Side-chain swaps in a minibinder against a PRC-barrel protein

The surface this binder covered, on a PRC-barrel domain-containing protein from Halobacteriales, was a patch of strands and a neighboring loop, with hydrophobic side chains in the middle and acidic ones around the edge. The binder was a 92-residue miniprotein that laid its second helix across the patch. All structures and outcomes here came from computation, and none from an assay.

Target sequence: MVTEITDDDEGKKVVDESGDEVGIVADVQHGTAHVDPNPGVTDKVKSKLGWGDRDEDTYPLQEEMVSSVTDDEIRVNA

Starting binder sequence: SNNAALPADQLTPADRRRNRRLAPILPVLIPINHRRWMAHKARVFRLKQALAAGGDPEYLRAQIKKYKQKAWEAFKAELRHRRQLRKIRQAA

At one end of the starting interface, binder W72 rested on target G23 and the stretch from D36 to P39. In the middle, binder K76, L79 and R80 gathered around target I24. At the other end, binder R83 and R86 hydrogen-bonded to the target backbone around D8. Each variant was built on, and compared with, the parent sequence, meaning the best design up to that point.

The double swap S1Y/Q69E was predicted to make the binder less potent than the parent sequence. Binder S1 had no stable contact and Q69 only grazed target N38, P39 and G40, yet the variant could not be placed reliably. Extra negative charge may have suited this acidic target poorly, but the two swaps were not separated.

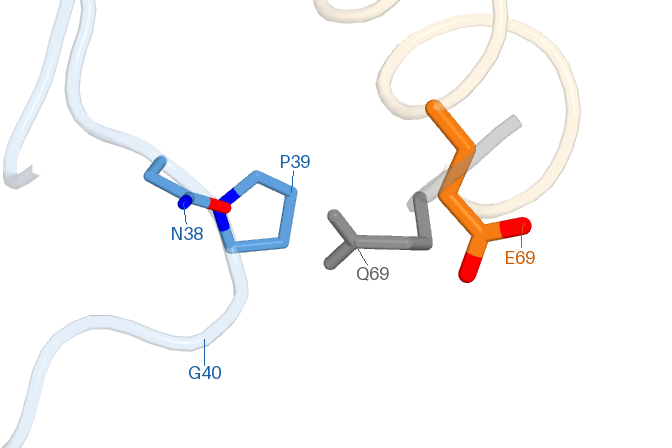
Q69E beside target N38, P39 and G40, with the old side chain in gray, the new one in orange and target residues in blue. In every panel, a dashed line is a polar contact in that particular model; some don't hold up in repeat predictions, and the text doesn't count them.

With Q90K, modelled binding appeared enhanced. The glutamine had only brushed target D8, whereas the longer, positively charged lysine formed a salt bridge with it. That pairing seemed to outweigh binder R86 losing its own salt bridge and backbone hydrogen bond to D8. This variant became the parent sequence.

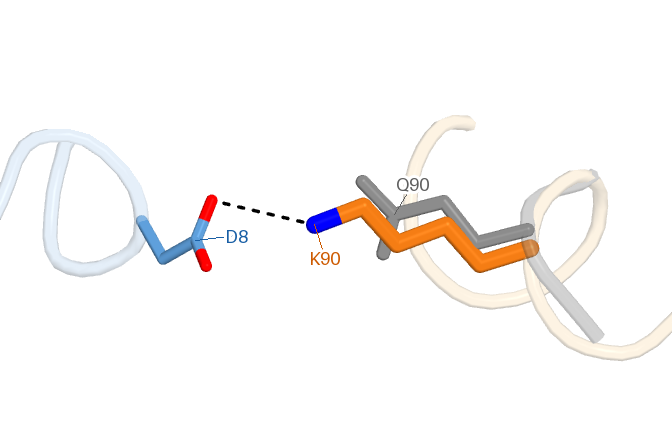
Q90K with target D8.

Predicted binding after L79F was worse than that of the parent sequence. The leucine had nestled against target I24 and A26, and the phenylalanine variant had no dependable placement. A larger, rigid ring may have been too much for the space between helix and strand.

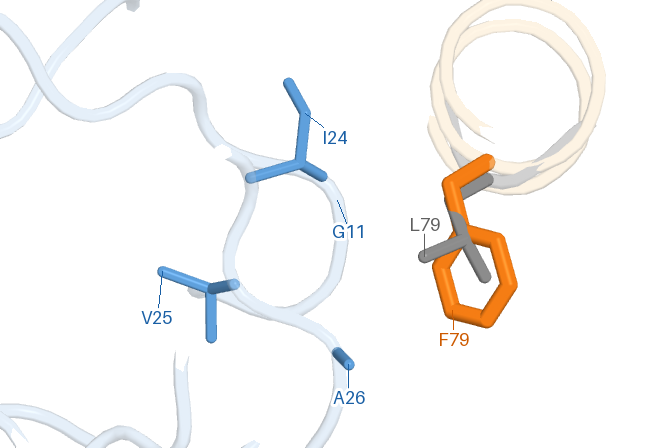
L79F with target G11, I24, V25 and A26.

K87V was expected to leave the binder far less potent. It removed the lysine's salt bridge to target D71, and the modelled complex became uncertain. The lost charge pair was a likely cause, perhaps compounded by valine's poor fit in helices.

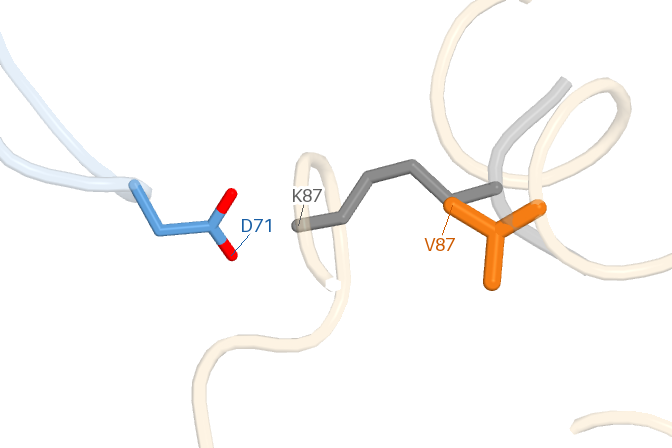
K87V near target D71, with the variant overlaid on the parent's pose.

In the presence of K68Y, computed binding appeared greatly diminished. The lysine had made only glancing contact with target P39, and the tyrosine variant found no convincing position. So light a contact did not explain so large a drop, although losing a positive charge may have mattered.

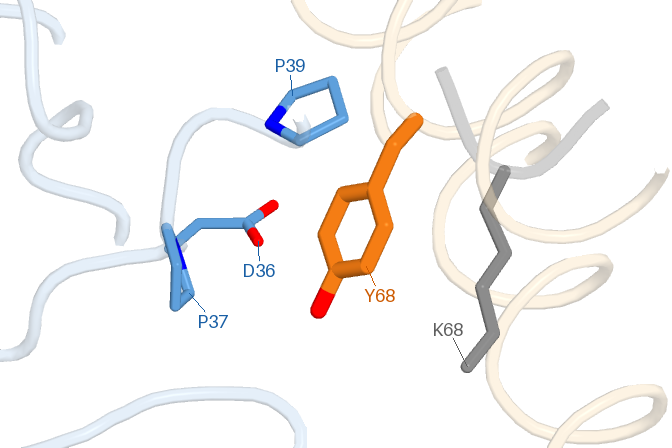
K68Y with target D36, P37 and P39.

Binding after Q69N was predicted to be far worse than the parent's. Asparagine kept the amide and shortened the side chain by one carbon, yet the binder no longer had a clear placement. The glutamine's faint contacts with target N38, P39 and G40 offered no obvious reason.

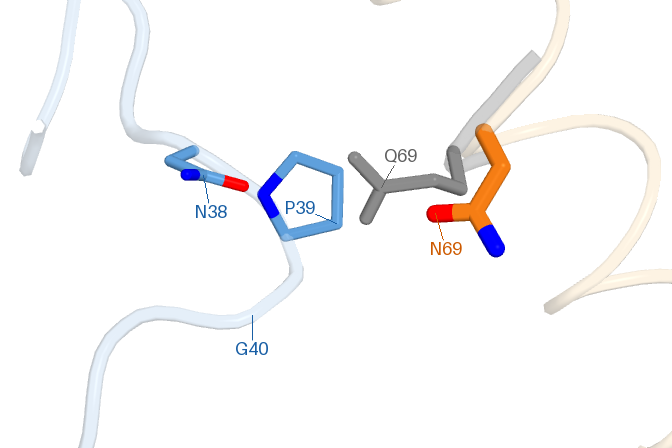
Q69N with target N38, P39 and G40.

K76L/R83E made the binder far less potent in the prediction. Binder K76 had formed a salt bridge with target E21, while R83 had paired with target D71 and hydrogen-bonded to the backbone of D8 and D71. Neither leucine nor glutamate could supply those interactions, and no trustworthy complex emerged. Either swap, or both, could have been responsible.

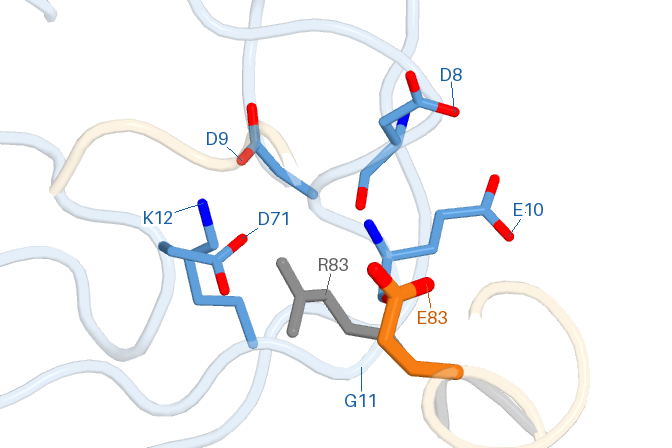
R83E overlaid on the parent's pose, near target D8, E10, G11, K12 and D71.

With F75R, predicted binding appeared greatly enhanced. The phenylalanine had lain against target A26 and D36, and the arginine instead formed a salt bridge with D36, plausibly a better partner for an acid than a nonpolar ring. Elsewhere, K41 on the binder's first helix gained a salt bridge to target D57, and binder W72 lost a hydrogen bond to the D36 backbone. F75R joined Q90K in the parent sequence.

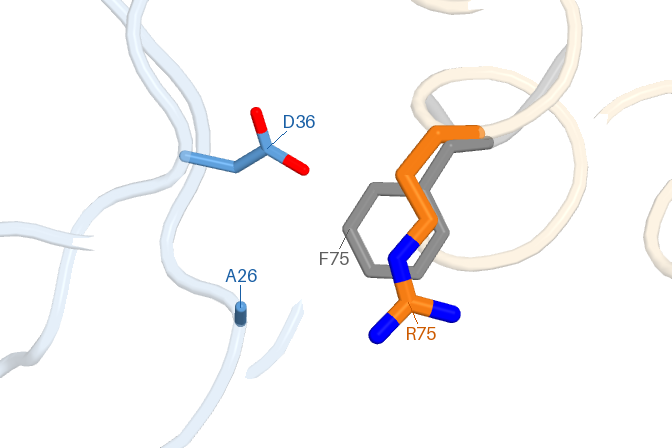
F75R with target A26 and D36.

Modelled binding after W72F/R80Q was better than the parent's. The smaller ring kept the tryptophan's contacts with target E21, G23, P37, N38 and P39 but let go of I24 and D36, while Q80 leaned on target I24 as the arginine had. Binder K68 settled onto target P39 and paired with D55. On the other hand, binder R75 lost its salt bridge to target D36, and binder E73 came near the like-charged target E21. Neither swap could be credited alone, and both were carried forward.

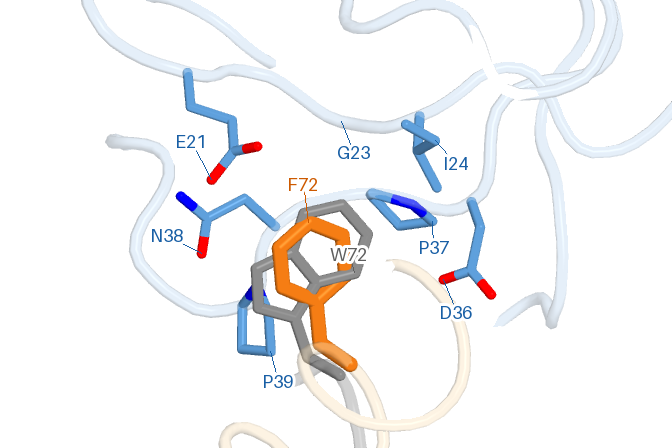
W72F with target E21, G23, I24 and D36 through P39.

R86E/K87R was predicted to render the binder less potent than this new parent sequence. Binder R86 had hydrogen-bonded to the backbone of target D8 and E10, whereas glutamate made no lasting contact. Arginine at 87 paired with target D72 in place of D71, and binder R83 also lost its D71 salt bridge. Both the charge reversal and the rearranged pairing may have contributed.

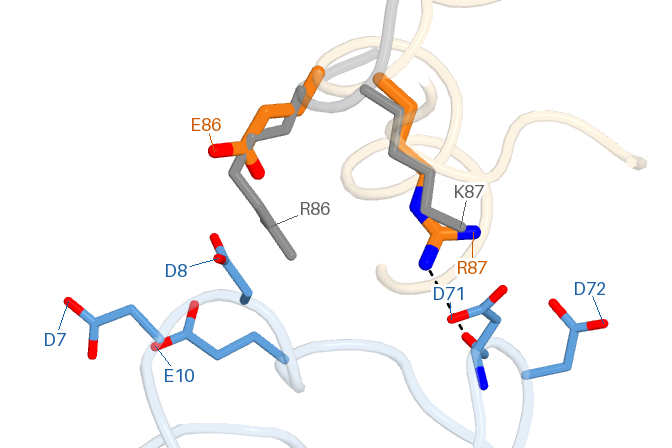
R86E/K87R with target D7, D8, E10, D71 and D72.

In the presence of L79A/K87T, modelled binding appeared sharply diminished. The leucine had covered target I24 and A26, but alanine scarcely reached the strand. Threonine offered no replacement for the lysine's salt bridge to target D71, and binder R83 lost its bridge there too. The variant gave up hydrophobic packing and charge pairing together, so their costs could not be told apart.

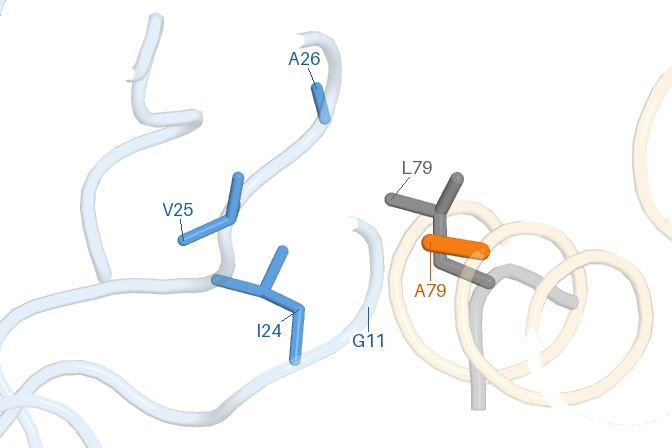
L79A with target G11, I24, V25 and A26.

Computed binding after F72N/R86F was far worse than the parent's, and the binder's position became unreliable. A small polar group replaced the ring that had covered target G23 and P37 through P39. At 86, phenylalanine could not donate the arginine's hydrogen bonds to the backbone of target D8 and E10. The pair probably loosened both ends of the interface.

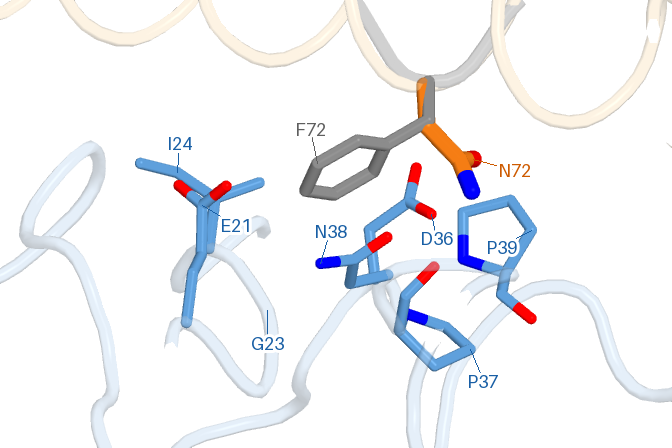
F72N overlaid on the parent's pose, near target E21, G23, I24 and D36 through P39.

Q69M was expected to leave the binder about equally potent. Methionine lay against target P39, which the glutamine had only skimmed, and binder F72 picked up contact with target D36. The added packing brought no clear benefit, so the parent sequence kept Q69.

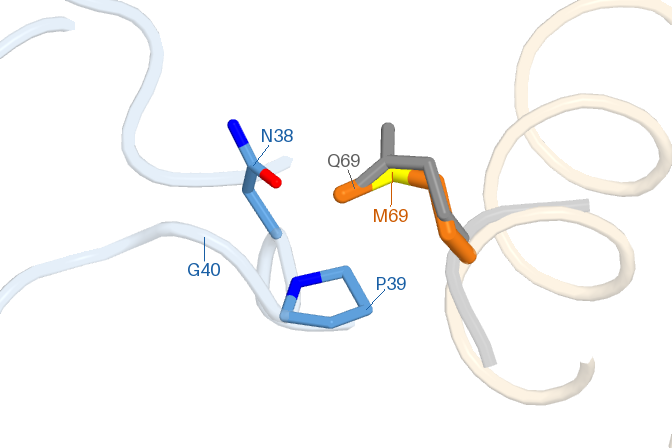
Q69M with target N38, P39 and G40.

With K90R, predicted binding appeared essentially unaffected. Arginine formed a salt bridge with target D8 just as lysine had, suggesting that a long, positive side chain mattered more than its exact shape. K90 stayed.

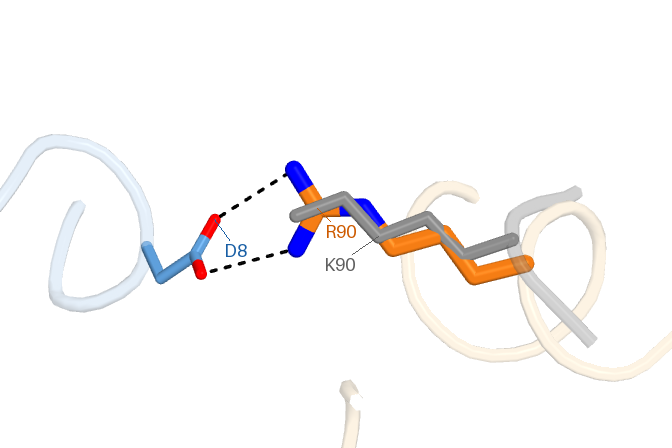
K90R with target D8.

Binding after Q80N/R86Y was computed to be far worse than the parent's. The shorter asparagine kept only a light touch on target I24. Tyrosine hydrogen-bonded to target D8, but lacked the arginine's charge and its bonds to the backbone of D8 and E10. Either loss could have driven the drop.

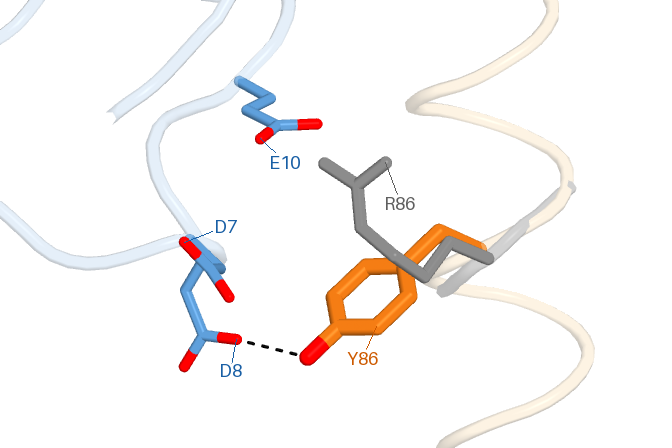
R86Y with target D7, D8 and E10.

R83H lowered the binder's predicted potency. Histidine still lay against target G11 and K12, kept the hydrogen bonds to the backbone of D8 and D71, and added one to that of E10. It lacked the salt bridge to target D71, which suggested that hydrogen bonds alone could not stand in for the charge.

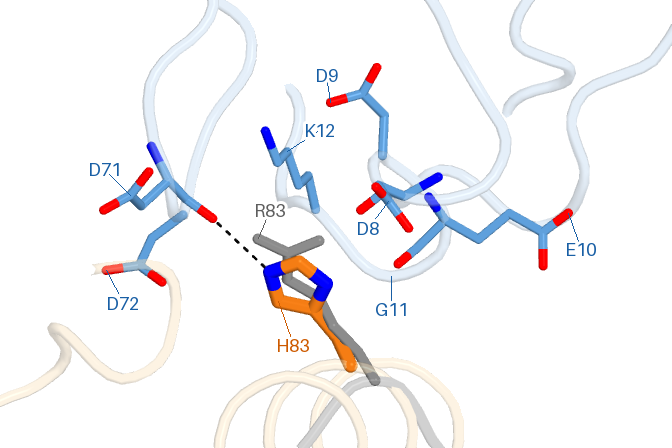
R83H with target D8, E10, G11, K12 and D71.

In the presence of R83Y, modelled binding appeared diminished. Tyrosine preserved the contacts with target G11 and K12 and the bond to the D71 backbone, but not the bond to D8. Target D71 lost its salt bridges to both binder positions 83 and 87, again pointing to the value of positive charge here.

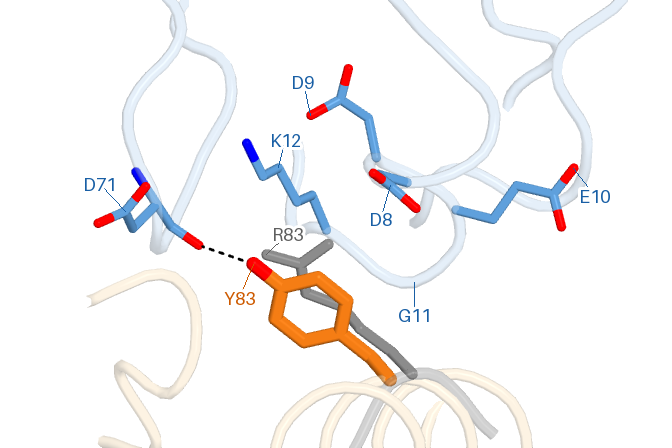
R83Y with target D8, E10, G11, K12 and D71.

The best design overall carried W72F/F75R/R80Q/Q90K. It ranked far above the starting sequence, and its interface was predicted with confidence.

Final binder sequence: SNNAALPADQLTPADRRRNRRLAPILPVLIPINHRRWMAHKARVFRLKQALAAGGDPEYLRAQIKKYKQKAFEARKAELQHRRQLRKIRKAA

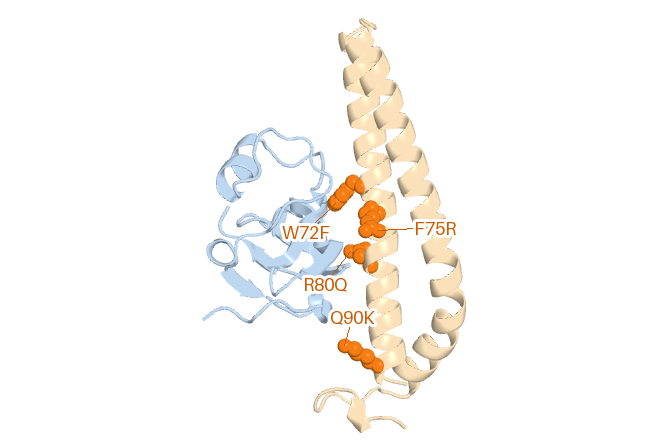
The final complex, with the target in pale blue, the binder in pale orange and the side chains that differ from the start as orange spheres.

For this target, the predictions favored a helix with snug packing in the middle and positive charges reaching the surrounding acids. The packing came from an aromatic ring at binder position 72, over target G23 and P37 through P39, and from leucine at 79 on target I24 and A26, with glutamine at 80 alongside. Among the charges, binder R83 and K87 paired with target D71, and either lysine or arginine at 90 paired with target D8. Arginine was strongly preferred to phenylalanine at 75, though its salt bridge did not persist. Binder K76 met target E21 and binder R86 held the backbone of target D8 and E10, but these two were changed only in double swaps. Binder K48 and K68 reached target D55, and binder K41 reached target D57.

The predictions disfavored uncharged replacements at binder positions 68, 83 and 87, a bulky ring at 79 and, for unclear reasons, asparagine at 69. Double swaps that introduced an acid, put a ring at 86, removed the ring at 72, or shortened L79 or Q80 also ranked lower.